Side chain replacements in a minibinder against ribosomal protein bS6

Target, small ribosomal subunit protein bS6 from Chloroflexota: MKRSYEITYIVTPNLGEEDQKAVEDRVVGWIDSAGGEIKNSSHWGRRRLAYPIAQNREGYYIFLEADLEPDQVGEFERRMAIDVNIIRHLLVRAEE

Starting 90-residue minibinder: DEKEEEEEELEELKEEFEELEEIVKAIKKERSHRKVYLYIIDYYTVMHVIFDMLKDGEDLSEEERKQIVRVFRRIFRSAKKMFEKAEAED

The predicted pose of the binder on its target:
């Protein structure tokens, strides 16, 4: 029933360490709330964006591999989309 | 041998990246499939970062490189499928 997803999200570059950690903790919490399991986490770091997003020319990139129930993905993405400190996210199913 | 394989791989990824760039340009110029454009631009953004990580020769472990190449190709395939589906509906 769970499927593997590859999730990339971009955090606004202007946060201090504590506030960035809080964003990361919220994302982990949302995955937990969806009954998901994080299998891997990578910090790709501060990267230049291909185009400005909300006046940012850089963003902090975080990559996750997580197992989620497909019917919970919509709510997870909604929470990602409304967070003011997450300027973009992309979720792709790892297997077909 | 390993360097040659990595250079060939990077060239393959470059071709995929350029193909997606042409799709993005076409959608933007003709203003067709506007909804699909908004989704594809996010795919392009992540692919751009991965390509830069590979091109700049960052200190990536072999496992890290495999991860980001796998992610890059998966994103590309998803974006192409999305675009092809949108074109078929026209």

The site was a face of the target's sheet, including W44, R47, Y61, F63, L90 and V92, plus neighbouring loop residues such as A50 and Y51. The binder met it mainly with helices 2 and 3. All structures and binding effects here were computed, not measured. Each round modified the best design so far, the incumbent, and was compared with it.

Round 1 tried Q67D in helix 3, which ranked lower. Glutamine had hydrogen-bonded to target S42 and rested against F63. The variant had no reliable pose, but aspartate is shorter, cannot donate a hydrogen bond and would bring negative charge near target E65, any of which might have mattered.

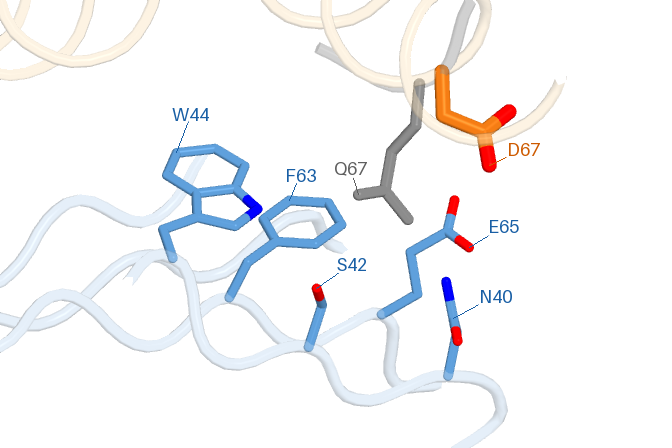
Q67D in gray (old) and orange (new), with target N40, S42, W44, F63 and E65 in blue. These views use one predicted model apiece and draw its polar contacts as dashes; a bond that most other predictions lack is treated as absent in the text.

Round 2 paired I50F in helix 2 with I75V in helix 3 and was predicted to be very damaging. The isoleucines had packed against target W44 and L90, respectively, and the variant could not be placed confidently. Crowding by phenylalanine or a gap left by valine could have been responsible.

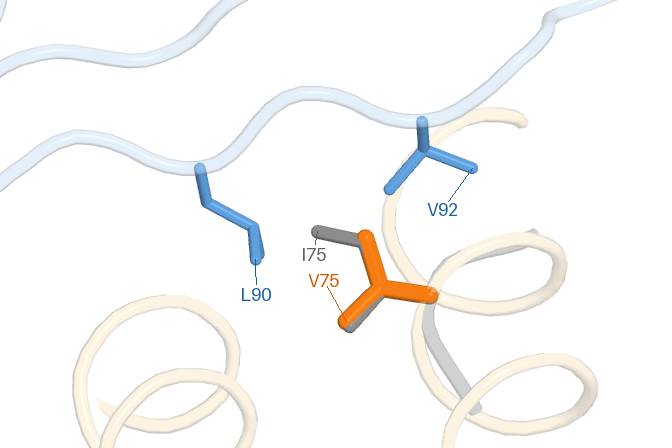
I75V with target L90 and V92.

V49A, in round 3, ranked higher and became the incumbent. In helix 2, valine had touched target R47 and Y61, whereas alanine touched only Y61. The smaller side chain may have let the helix settle more comfortably against the sheet.

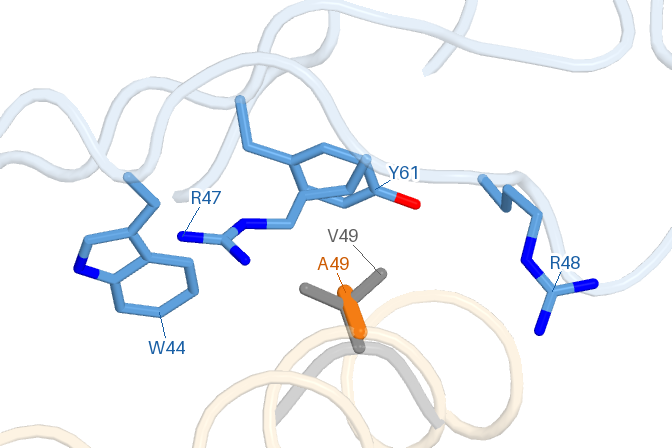
V49A with target W44, R47, R48 and Y61.

In round 4, I50G was expected to hurt badly. No dependable pose remained. Glycine removes the side chain that lay against target W44 and also destabilizes helices, so both packing and fold could have suffered.

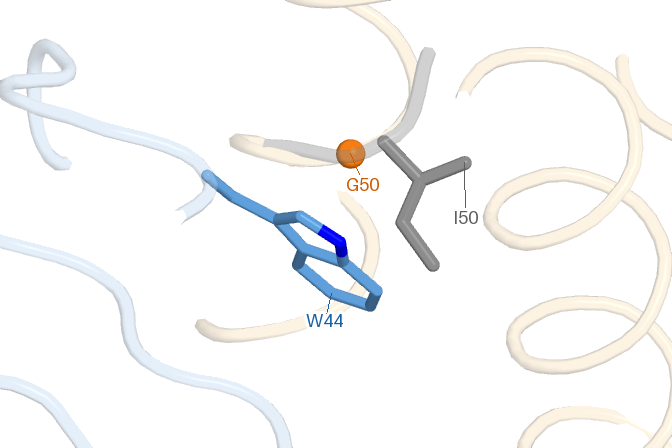
I50G beside target W44.

Round 5's D52A was predicted to be tolerated, ranking about level, and was not kept. This helix 2 aspartate had only grazed target R48, and alanine made no lasting contact. Binder R70 gained a salt bridge to target E6, without evident benefit.

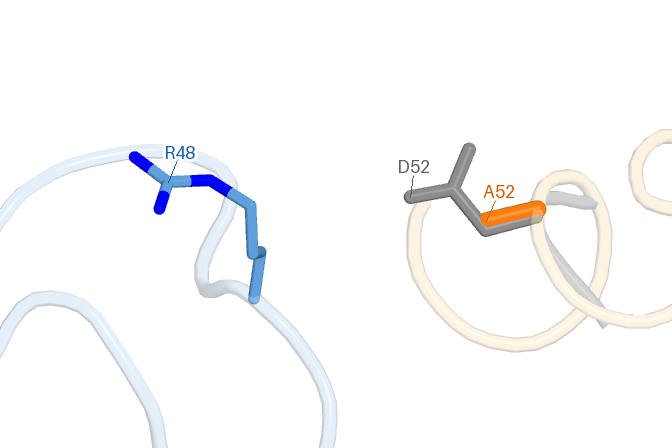
D52A beside target R48.

H48I ranked lower in round 6. Either side chain at this helix 2 position lay against target A50. Binder A49 picked up contact with target R47, but binder T45 lost its hydrogen bond to target Y51, suggesting that branched isoleucine disturbed the fit along the loop.

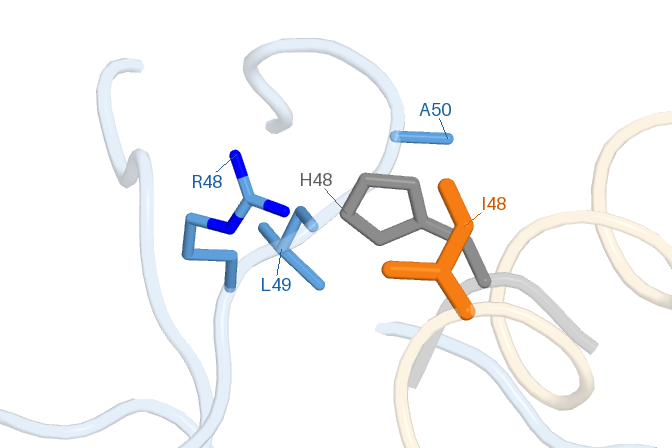
H48I with target R48, L49 and A50.

Round 7 tested Y43I in helix 2, which was expected to hurt. Isoleucine still met target L90. Binder Y39 gained packing on L90 and a hydrogen bond to the target's L91 backbone, and binder V71 reached target W44, while binder R74 lost target V92. That loss, or the missing ring, may have outweighed the gains.

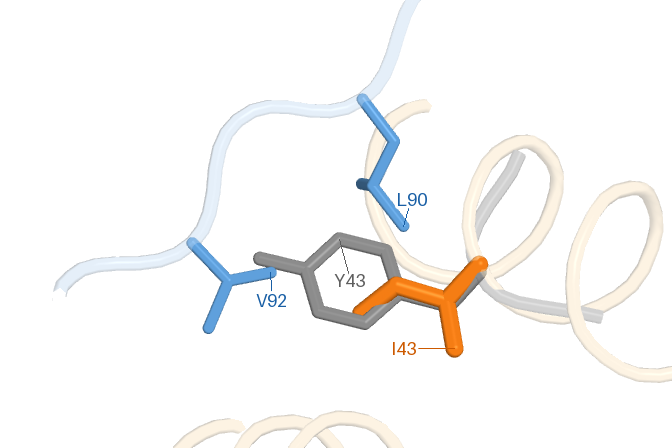
Y43I with target L90 and V92.

Round 8 combined A49V and M53S in helix 2 and ranked far lower. Alanine had contacted target Y61, and methionine had spanned target W44 and R47; the variant gave no trustworthy pose. Restoring valine undid an earlier gain, and serine was probably too short to cover those residues, though its own effect was not isolated.

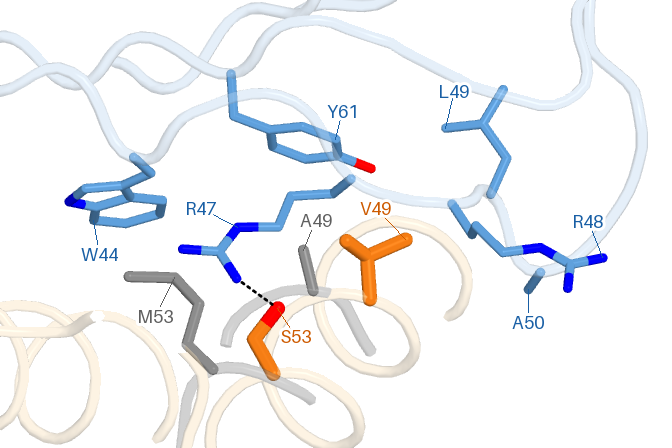
A49V and M53S with target W44, R47, R48, L49, A50 and Y61.

M53I alone, in round 9, was predicted to be damaging. Isoleucine retained both target partners, W44 and R47, so the contacts did not explain the drop. Flexible, unbranched methionine perhaps fitted them better.

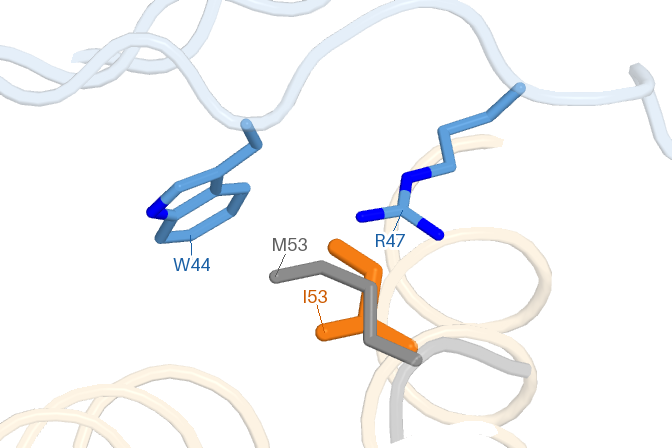
M53I with target W44 and R47.

Round 10 brought Y43H, which was predicted to be advantageous and was carried forward. Histidine kept the packing on target L90, and binder Y39 gained contacts with L90 and the L91 backbone. Those had also appeared with Y43I, so they were not sufficient alone. A compact ring may have made room for Y39 while preserving binder R74's contact with target V92.

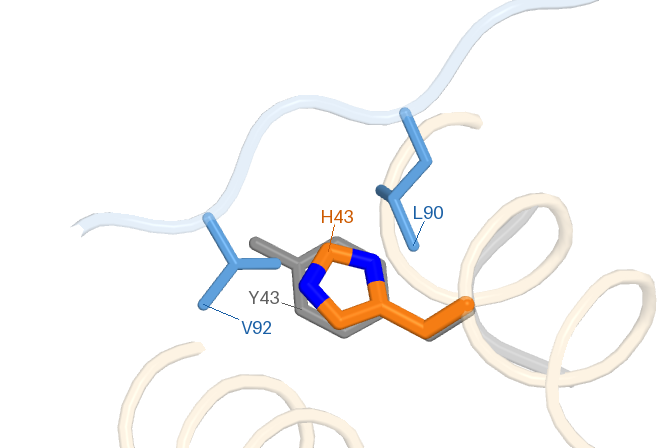
Y43H with target L90 and V92.

In round 11, I41R in helix 2 ranked much lower. Packing against target Y51 gave way to a backbone hydrogen bond with that residue, and binder Y39 lost its hold on target L90 and L91. In this background, arginine seemed to unsettle that end of the interface.

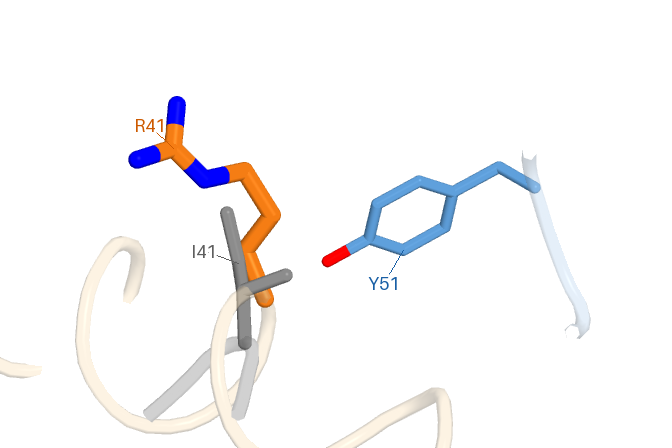
I41R beside target Y51.

Round 12's M53L was expected to hurt. Leucine, like methionine, lay against target W44 and R47, but binder Y39 lost its contacts with target L90 and L91. A branched side chain might have shifted the helix.

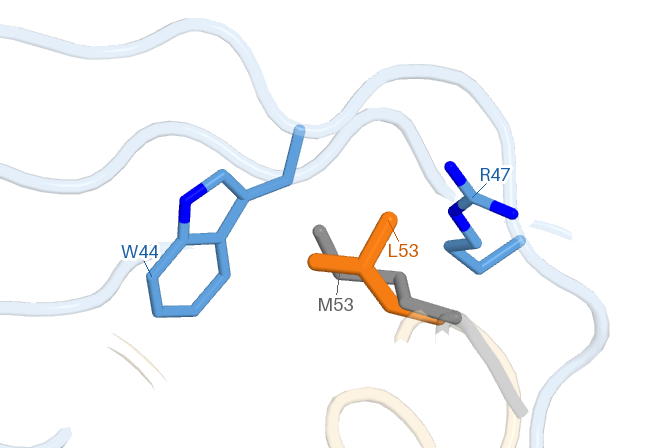
M53L with target W44 and R47.

Round 13 made I41R, D52S, I68R and K81R together, and the set ranked higher, becoming the incumbent. This time binder R41 both packed against and hydrogen-bonded to target Y51, despite the like charge of target R88 nearby. Binder position 52 still had no lasting contact. In helix 3, R68 took over isoleucine's packing on target W44, and R81 brushed target E96, where lysine had no steady partner. Arginine can lie flat on aromatic rings, which may have suited Y51 and W44. No single replacement could be credited, and I41R evidently depended on its context.

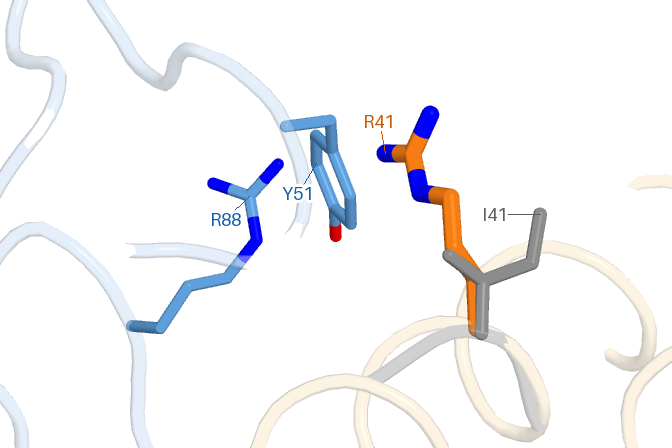
I41R with target Y51 and R88.

M53L, applied to this incumbent in round 14, ranked lower. Packing on target W44 and R47 persisted, and no contacts were lost elsewhere. The Y39 loss in round 12 was therefore unlikely to be the whole explanation, leaving side chain shape a plausible cause.

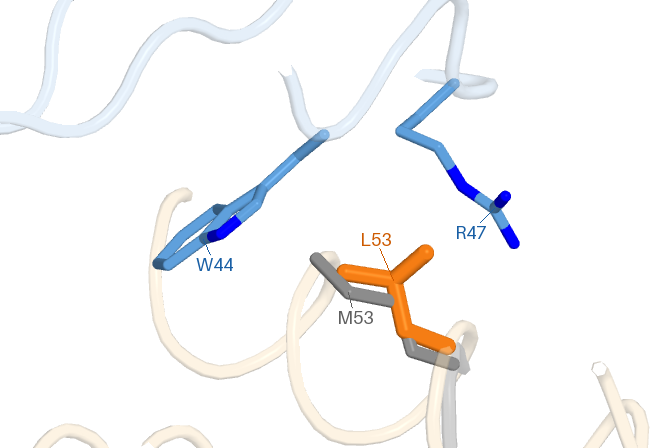
M53L with target W44 and R47.

Round 15 joined I75L and S78N in helix 3; the pair was expected to help and was kept. Binder position 75 switched from target L90 to V92, and asparagine packed against V92 where serine had only skimmed it. In helix 2, T45 gained a backbone hydrogen bond with target Y61, and V46 reached target W44. Fuller coverage of hydrophobic V92 may have seated both helices better, but the replacements were not tested separately.

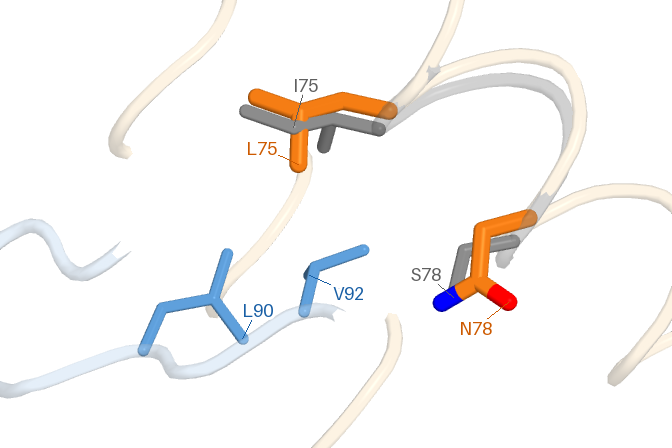
I75L and S78N with target L90 and V92.

Round 16 combined T45S, V46L, A49E and L75F and was predicted to be severely damaging. Binder T45 had hydrogen-bonded with target Y51 and Y61, V46 had packed against target T8, W44 and L90, A49 against Y61, and L75 against V92. No credible pose emerged. Larger side chains at 46, 49 and 75, one of them charged, might have crowded the interface, but no one replacement could be blamed.

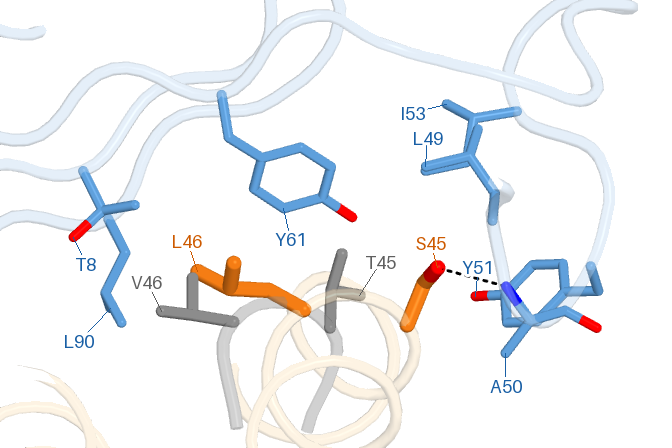
V46L and T45S with target T8, L49, A50, Y51, I53, Y61 and L90.

The best design overall came from round 15 and carried I41R, Y43H, V49A, D52S, I68R, I75L, S78N and K81R. It ranked far higher than the start, with a confidently predicted interface.

Final sequence: DEKEEEEEELEELKEEFEELEEIVKAIKKERSHRKVYLYIRDHYTVMHAIFSMLKDGEDLSEEERKQRVRVFRRLFRNAKRMFEKAEAED

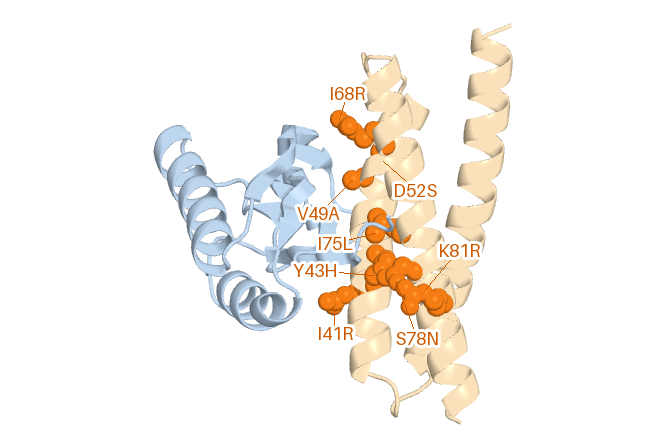
The final complex, with the target pale blue, the binder pale orange and side chains differing from the start as orange spheres.

For this target, the predictions favored closely fitted packing across the sheet. Target W44 was covered by binder V46, I50, M53 and R68, with methionine preferred at 53 over isoleucine or leucine. Small alanine suited binder 49 against target Y61, and histidine suited 43 beside target L90 and 48 beside target A50. Binder L75 and N78 were favored as a pair over target V92, while R41 was favored only alongside its accompanying replacements.

Polar contacts surrounded this core. Binder T45 hydrogen-bonded to target Y51, and Q67 to target E65. Binder acids D42 and E58 met target R88 and R47, and binder arginines 70, 74 and 77 met the target's acidic patch of E6, E65 and E95. Most of these were never varied, so their importance was inferred from the modelled structure.

The predictions argued against glycine at binder 50, aspartate at 67, isoleucine at 43 or 48, and branched side chains at 53. Combinations that added bulk at 46, 49, 50 or 75 also fared poorly, although their individual effects remained unresolved.